Researcher: The target is a nitroreductase family deazaflavin-dependent oxidoreductase from Cryobacterium: MSFDDRHRQMYSGGRPGRAALRSNRFMGRLAASGLLGWWLIRLDTVNPKSGTPLRLPLVTARVDRRRYVVSMLGQGARWVRNVRAADGRVSIRAGMSRAVQLTEVDVGRRPAIIKNYLQRAPGARPHIPVDKDAPVAEFAAIAADYPVFEIGRVR

The starting binder is a nanobody: QLQLVESGGGLVQAGGSMRLSCAASGTGDIGYMGWHRQAPGKQRELVARIGPGGTDYDDSVKGRFTISRDNTKNTVYLQMNSLKVEDTAVYYCAAIVPLGPVLPREVEYWGQGTQVTVSS

Here is the predicted structure of the unmutated complex.
């Protein structure tokens, strides 16, 4: 196998596998079904310029009886931009669709929420550089990089 | 689908500097971007990576190389200073896209590579 063949293989291997794509779609449908309750939900947002919908599964955190979503990809995630452009007015589907108000959480409150989130979201662990079992205080150093929104009722 | 296009490689004398660029286009939110290199007869190795939680460098390049991201985004740079003959390699841009919050699985996207040759 020549270097050119290995080089070409690496570029073509950059596509998601069919099993991986089917698994992600399945998780979105499972979230929307409501079978996992509030743990895994589908968030529905729209791009503010194009109107193009963006729907994705999110694992929720729960701290002191309040529910939150966390951006495991940080400030640059598309859904975060869509949520901010909509002033937090979006929909969640977990069986029934409902309009919700997402309110961005102050940085100082994020450490406990991010730690709880990592217990519940194994897929996020490689993307948040603090161990899920680390003391809450250690999350302070990265808290500003990871937006957190509280899920509330529309008023 | 994400496509990565590297640029900036070439020939440089030892002690010199060079800047590599990698522009990402397509769909998907990127978790990490980074640079890897492969010298002749050696395995590909991570050089530097950047994500929302910070940067990470191989020990052999700390203090000499700097990874950065354009604030308008989707482009990362590798500034390479104090280049040594040992830095000669094909440099590949990579982007890591997670599949979601439940499963710890990711898709790796790679560029075609750009040659960096450091002459003495």
């Amino acid at each position: 196998m020549s270097f050119d063949d290995r080089h070409r293989q690496m570029y073509s291997g950059g596509r998601p596998g069919r099993a991986a794509l089917r698994s992600n779609r399945f998780m979105g449908r499972l979230a929307a079904s409501g079978l996992l309750g509030w743990w895994l939900i589908r968030l529905d947002t729209v791009n503010p310029k194009s109107g193009t919908p963006l729907r994705l599964p999110l694992v929720t955190a729960r701290v002191d009886r309040r529910r939150y979503v966390v951006s495991m990809l940080g400030q640059g995630a598309r859904w975060v931009r869509n949520v901010r452009a909509a002033d937090g007015r979006v929909s969640i589907r977990a069986g029934m669709s409902r309009a919700v108000q997402l309110t961005e959480v102050d940085v100082g409150r994020r450490p406990a929420i991010i730690k709880n989130y990592l217990q519940r979201a194994p897929g996020a662990r490689p993307h948040i550089p603090v161990d899920k079992d680390a003391p809450v205080a250690e999350f302070a150093a990265i808290a500003a990089d990871y937006p957190v929104f509280e899920i509330g009722r529309v008023r | 689908q994400l496509q990565l296009v590297e640029s900036g490689g070439g020939l440089v004398q030892a002690g010199g500097s060079m800047r590599l660029s990698c522009a990402a286009s397509g769909t998907g939110d990127i978790g990490y971007m980074g640079w890897h290199r492969q010298a002749p007869g050696k395995q590909r190795e991570l050089v530097a990576r950047i994500g929302p939680g910070g940067t990470d460098y191989d020990d052999s390049v700390k203090g000499r190389f700097t990874i950065s991201r354009d604030n308008t985004k989707n482009t990362v740079y590798l500034q390479m200073n104090s280049l040594k003959v040992e830095d000669t390699a094909v440099y590949y841009c990579a982007a890591i896209v997670p599949l979601g919050p439940v499963l710890p699985r990711e898709v790796e996207y790679w560029g075609q590579g750009t040659q960096v040759t450091v002459s003495s």

How does it sit?

Modeller: All structures and binding effects here are predictions, with no binder made or tested. Numbering is sequential, not an antibody scheme.

In the binder's CDR3, Pro98 rests on target Met72, Leu73 and His127, Pro101 and Val102 make backbone hydrogen bonds to target Gly123, and Glu106 hydrogen-bonds to target His127. CDR2 meets target Tyr146, while Asp29 in CDR1 forms a salt bridge with target Arg78. This design is our first reference, the best so far against which each mutant is judged.

Researcher: Is Glu106Leu expected to keep, gain or lose binding?

Modeller: It is expected to lose binding heavily. Glutamate lies against target His127 and hydrogen-bonds to it, whereas the mutant has no reliable placement. Leucine's side chain cannot hydrogen-bond, which may explain the loss.

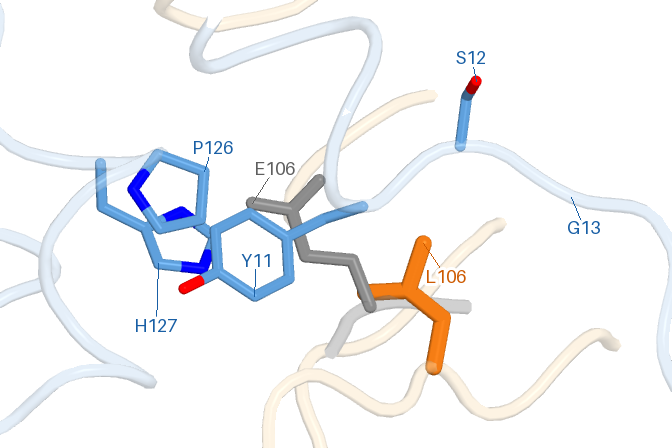
Glu106Leu, with the old side chain gray, the new one orange, and target residues including Pro126 and His127 blue. In every panel, a dashed line is a polar contact in that particular model; only those that persist from model to model count as bonds in the text.

Researcher: Do Gly53Ala, Gly100Arg and Glu108Tyr together improve recognition?

Modeller: No, predicted recognition is far worse. In the reference, the Gly53 backbone bonds to target Tyr146, Gly100 grazes target Met72 and Gly123, and Glu108 has no steady partner. The mutant finds no convincing pose. Replacing glycines may crowd or stiffen the loops, but no single replacement can be blamed.

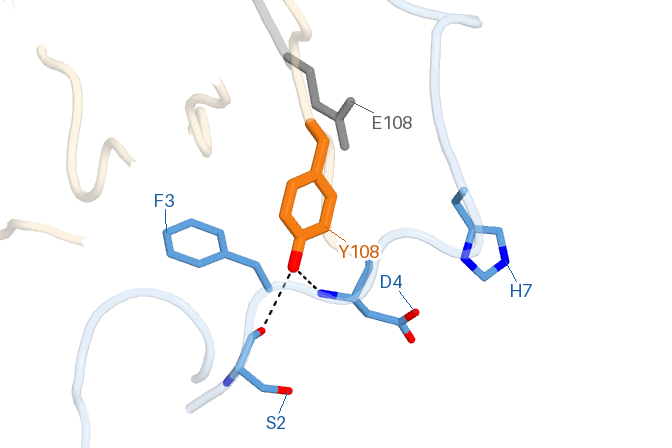
Glu108Tyr with target Ser2, Phe3, Asp4 and His7.

Researcher: Before I order Asp29Tyr with Arg105Val, does the pair hurt binding?

Modeller: Yes, predicted binding suffers badly, and the pose becomes uncertain. Tyrosine cannot reproduce the Asp29 salt bridge to target Arg78. That is a plausible cause, since Arg105 only brushes target Ala19 and Ser23, though the two effects are not separated.

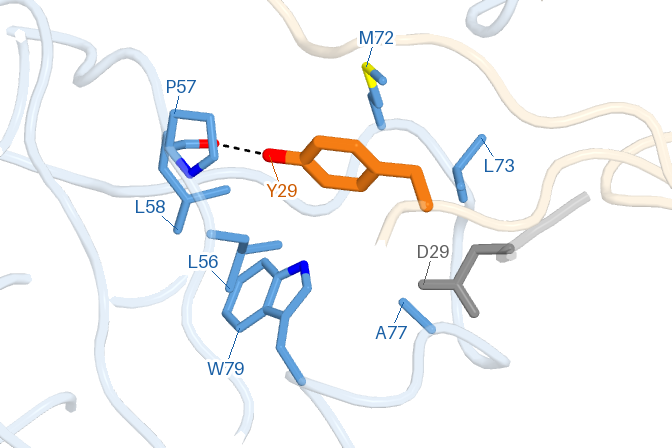
Asp29Tyr with target Leu73, Ala77 and Trp79.

Researcher: Is binding lost with Arg105Leu alone?

Modeller: No, it is predicted to be preserved. Leucine at this CDR3 position settles against Ala20 in a target helix. Binder Ile96 gains contact with target Tyr11, while binder Pro104 leaves target Pro122. Gains and losses seem to cancel, and the reference stays.

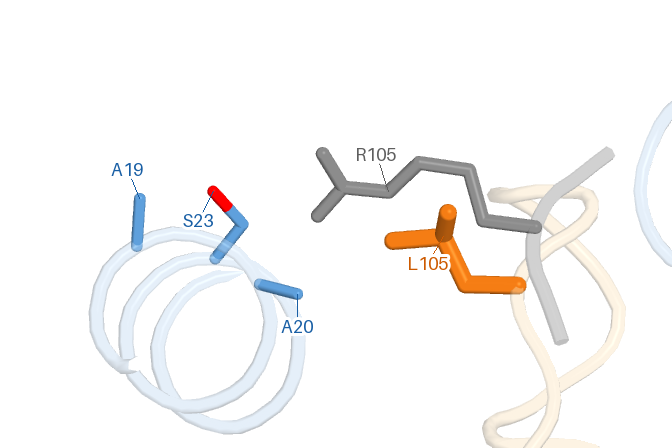
Arg105Leu with target Ala19, Ala20 and Ser23.

Researcher: Should a mutant with Pro98His, Pro101Met and Glu106Leu keep, gain or lose binding?

Modeller: It is predicted to lose a great deal. Pro98 had fitted against target Met72, Leu73 and His127, and Pro101 against the target strand from Pro57 to Val59. No trustworthy pose remains. Glu106Leu is damaging alone, so this says little about the prolines.

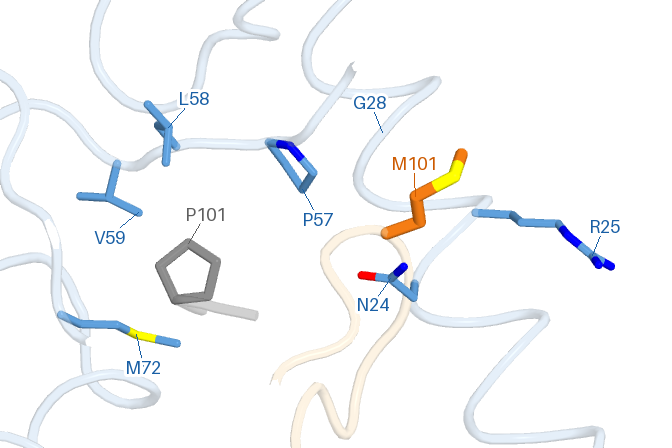
Pro101Met laid onto the earlier design's pose, with target Pro57, Leu58 and Val59.

Researcher: Does Glu106Thr confer improved recognition?

Modeller: Yes, modelled recognition improves. Threonine gives up the bond to target His127 and lies against neighbouring Pro126. The binder shifts, bringing its Ile96 onto target His127 and its framework Leu46 onto target Phe3, although its Arg49 nears the like-charged target Arg6. Given the leucine result, a small polar side chain may suit this spot. This mutant becomes the reference.

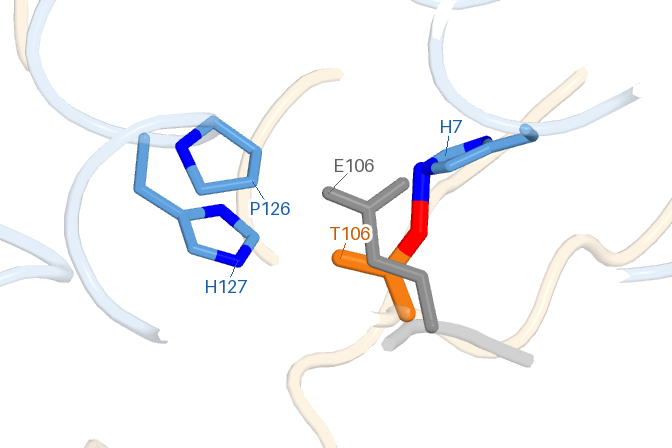
Glu106Thr with target His7, Pro126 and His127.

Researcher: Would Asp29Gln, Tyr32Arg and Gly100Phe together hurt binding?

Modeller: Yes, computed binding suffers severely, with no dependable pose. The reference has Asp29 paired with target Arg78, Tyr32 on target His127, and Gly100 skimming target Asn24, Met72 and Gly123. Removing the negative charge or adding a ring in place of glycine could be responsible, but neither is isolated.

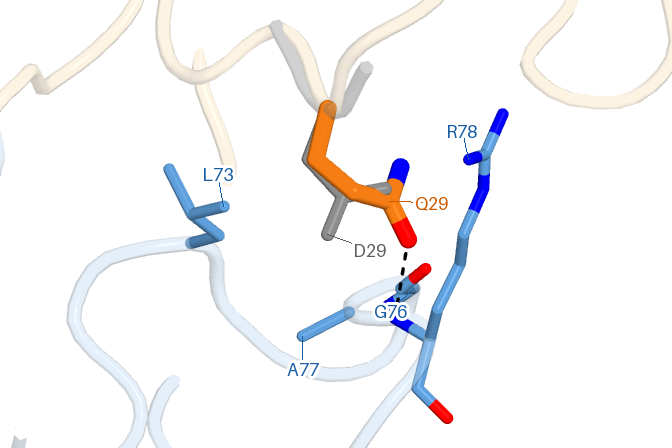
Asp29Gln with target Leu73, Ala77 and Arg78.

Researcher: Is binding lost with Asp29Glu, Tyr32Met and Ala95Phe?

Modeller: Yes, predicted binding declines. Glu29 keeps the salt bridge to target Arg78, and binder position 95 still has no steady contact. As the pose shifts, Met32 meets target Phe3 instead of His127, and binder Ile96 also leaves that histidine. Poorer packing around it may be the cost.

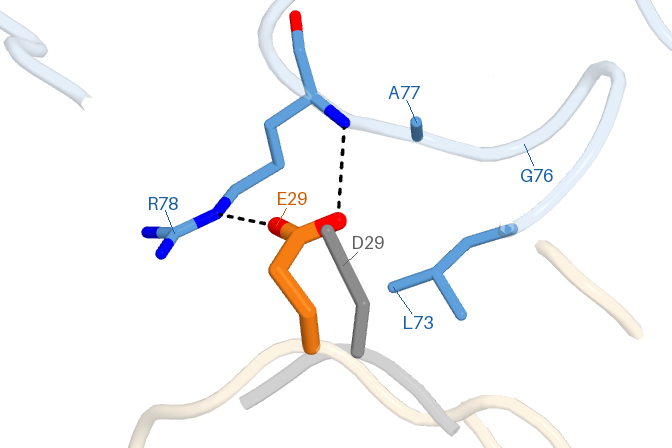
Asp29Glu with target Leu73, Ala77 and Arg78.

Researcher: With Tyr32Arg, Ala94Ile and Pro98Ser, is binding expected to hold, rise or fall?

Modeller: It is expected to rise. Arg32 in CDR1 trades ring packing on target His127 for a hydrogen bond to the backbone of target Pro126, a natural role for a long hydrogen-bond donor. Ser98 keeps target Leu73 and His127 but drops Met72, and Ile94 has no steady partner. The pose shifts, loosening binder Asp29 from target Arg78. Credit cannot be divided, and all three replacements enter the reference.

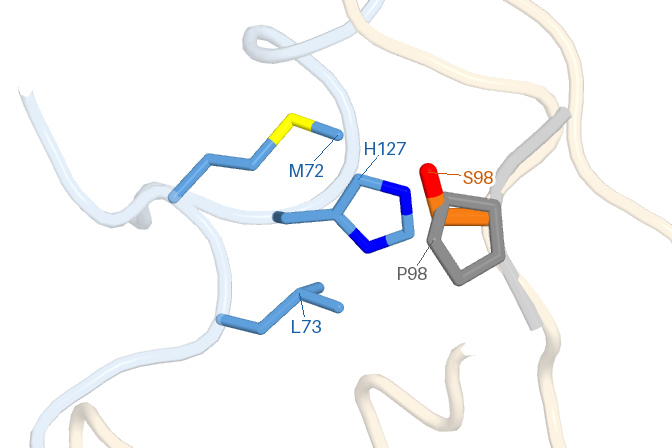
Pro98Ser with target Met72, Leu73 and His127.

Researcher: Do Leu99Thr and Arg105Leu improve recognition?

Modeller: Yes, predicted recognition improves. Both old CDR3 residues made only glancing contact. Now Thr99 nestles against target Gly17, Ala20 and Leu21, and Leu105 against target Gly13, Pro16 and Gly17, a largely nonpolar surface whose glycines allow close approach. In the shifted pose, binder Arg32 adds a salt bridge to target Asp4 and a hydrogen bond to target His7, while binder Val102 loses its bond to target Gly123.

Arg105Leu was neutral in the starting design, so the gain may depend on Thr99 or the intervening changes. Both replacements carry forward.

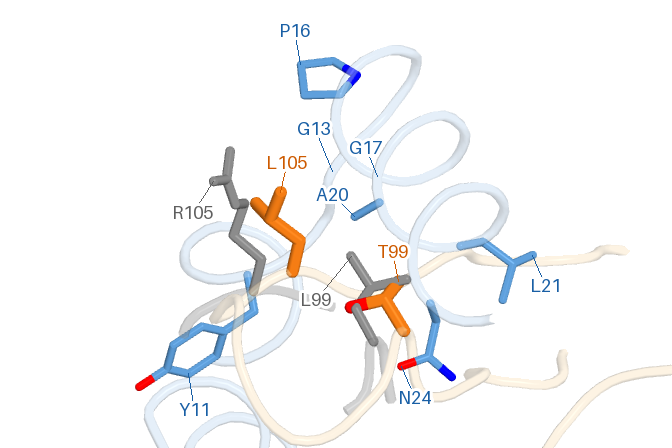
Arg105Leu and Leu99Thr with target Gly13, Pro16, Gly17, Ala20 and Leu21.

Researcher: Before Gly31Arg with Arg32Gly goes on the order sheet, does it hurt binding?

Modeller: Yes, predicted binding drops sharply, and the mutant cannot be placed with confidence. Gly31 scarcely reached target Leu73 and His127, but Arg32 engaged target Asp4, His7 and Pro126. An arginine one position earlier apparently cannot stand in for it.

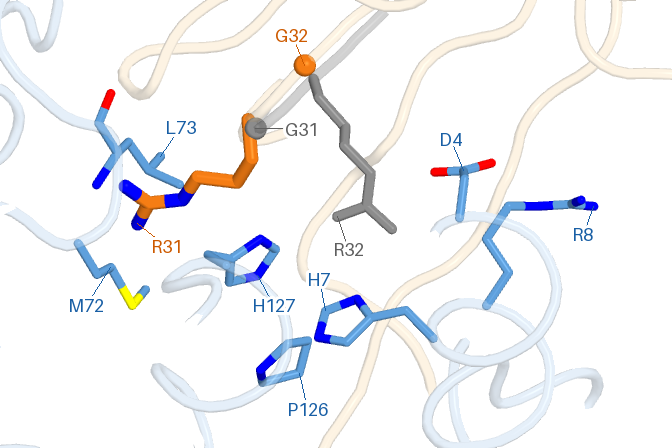
Arg32Gly and Gly31Arg laid onto the earlier design's pose, with target Asp4, His7 and Pro126.

Researcher: Is binding lost with Thr99Tyr, Leu103Ser and Val107Glu?

Modeller: Yes, modelled binding declines. Tyr99 only grazes target Leu21, and Glu107 loses valine's packing on target Gly17, Arg18 and Leu21. Binder position 103 remains marginal. The pose moves, restoring the Val102 bond to target Gly123 but parting Arg32 from target Asp4 and His7. The helix around target Gly17 seems to prefer compact, uncharged partners.

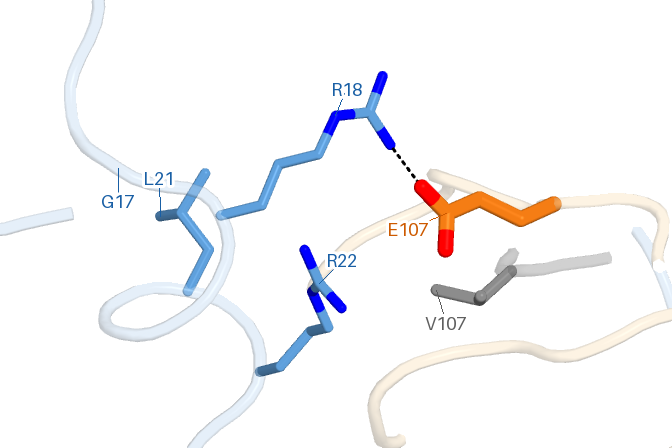
Val107Glu with target Gly17, Arg18, Leu21 and Arg22.

Researcher: Is Gly100Phe with Thr106Val likely to keep, gain or lose binding?

Modeller: A large loss is predicted. Phe100 gains packing on target Ala20 and Asn24, and Val106 stays on target Pro126. However, the hydrogen bonds that Thr106 makes in this reference to the backbone of target Tyr11 and Gly13 disappear, and the shifted binder loses the Arg32 links to target Asp4 and His7. Valine has threonine's shape without its hydroxyl, so that group may matter, or the new ring may displace the loop.

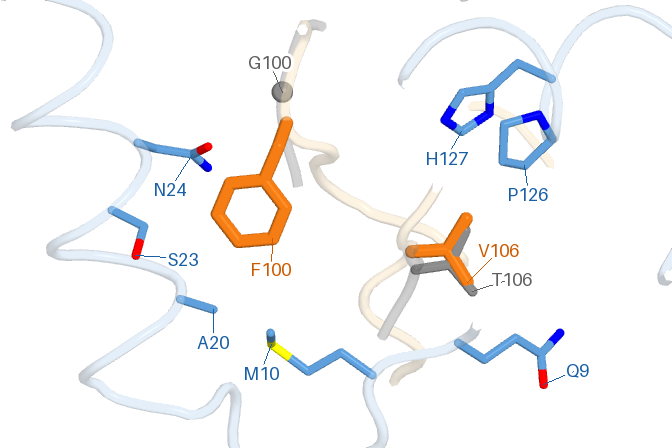
Thr106Val and Gly100Phe with target Ala20, Asn24, Pro126 and His127.

Researcher: Do Gly100Leu, Thr106Met and Glu108Gln confer better recognition?

Modeller: No, computed recognition worsens greatly, leaving no credible pose. The mutant adds bulk at the binder's glycine, removes the Thr106 hydroxyl and neutralizes Glu108, which by now forms a salt bridge with target Arg8. Any of these could contribute.

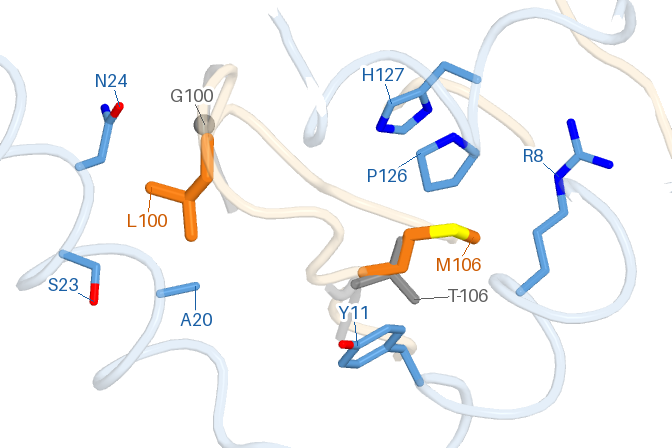
Thr106Met and Gly100Leu with target Arg8, Tyr11, Asn24 and Pro126.

Researcher: Before I order Leu103Gln, does it hurt binding?

Modeller: No, it is predicted to be essentially neutral. Either side chain only skims target Ala20, Pro122 and Gly123, which may be why a polar one is tolerated. Binder Tyr109 gains a hydrogen bond to target Arg18, while binder Ile94 and Ile96 lose the packing they now have on target Arg8. The reference is unchanged.

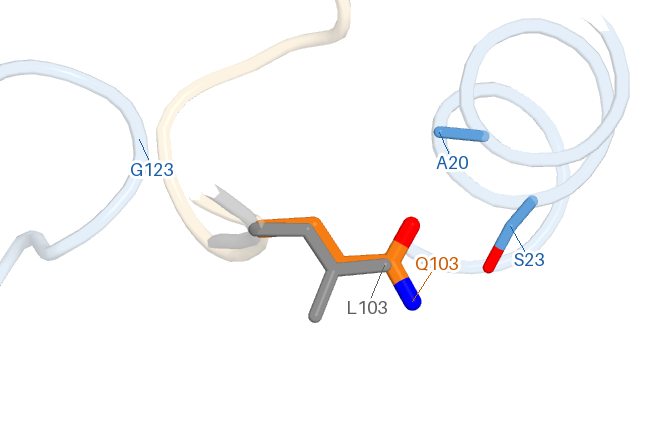
Leu103Gln with target Ala20, Ser23 and Gly123.

Researcher: Is binding lost with Pro104Leu, Leu105Tyr and Thr106Phe?

Modeller: Yes, predicted binding falls steeply, and no reliable pose emerges. In the reference, this CDR3 stretch fits against target Tyr11, Gly13, Pro16, Gly17, Pro122 and Pro126. Three larger side chains probably overfill that space, though their separate effects are unknown.

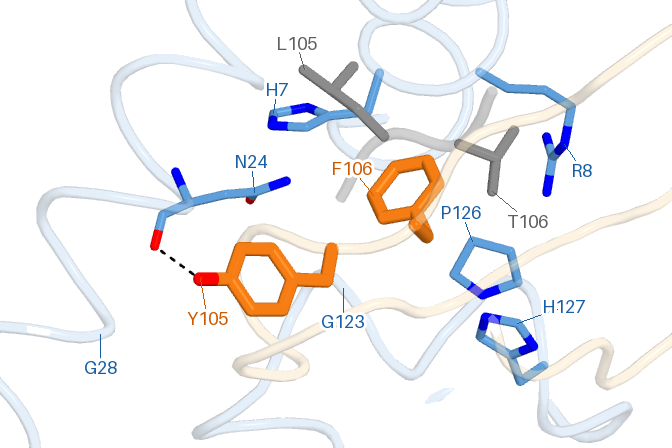
Thr106Phe and Leu105Tyr with target His7, Asn24, Pro126 and His127.

Researcher: Which design comes out best overall?

Modeller: The one carrying Tyr32Arg, Ala94Ile, Pro98Ser, Leu99Thr, Arg105Leu and Glu106Thr. It is predicted to bind far better than the start, with a confidently modelled interface. Its sequence is: QLQLVESGGGLVQAGGSMRLSCAASGTGDIGRMGWHRQAPGKQRELVARIGPGGTDYDDSVKGRFTISRDNTKNTVYLQMNSLKVEDTAVYYCIAIVSTGPVLPLTVEYWGQGTQVTVSS

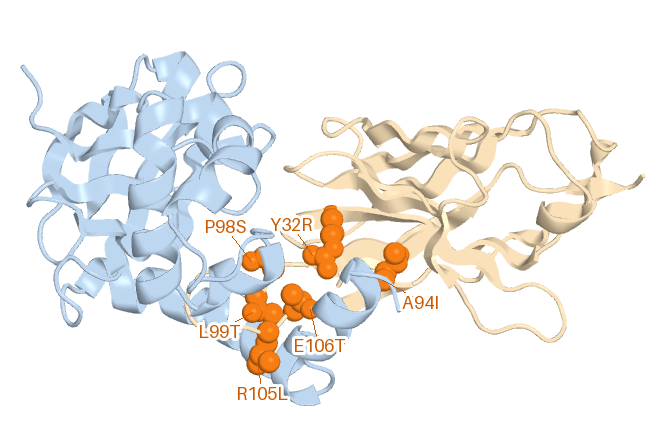
The whole final complex, with the target pale blue, the binder pale orange and side chains that differ from the start as orange spheres.

Researcher: What does this target want from a binder?

Modeller: The predictions favor a closely fitting CDR3. At binder position 106 they favor small, polar threonine, the only replacement that helps in isolation, lying on target Pro126 and bonding to the backbone of Tyr11 and Gly13. Uncharged Thr99, Leu105 and Val107 cover the target helix around Gly17, while Pro101 and Val102 supply nonpolar packing near target Val59 and Leu40. Binder Pro52 and Ser98 meet target Leu73.

They also favor complementary charges along the target's first helix: binder Arg32 and Arg49 at target Asp4, and binder Glu108 at target Arg8, against which the binder's Ile94, Ile96 and Trp110 also rest. Binder position 103 accepts leucine or glutamine.

The predictions disfavor leucine at 106. With less certainty, because those replacements come in groups, they also argue against other hydrophobic residues there, enlarging Gly100, moving the arginine from 32, or placing a ring at 99 or a negative charge at 107.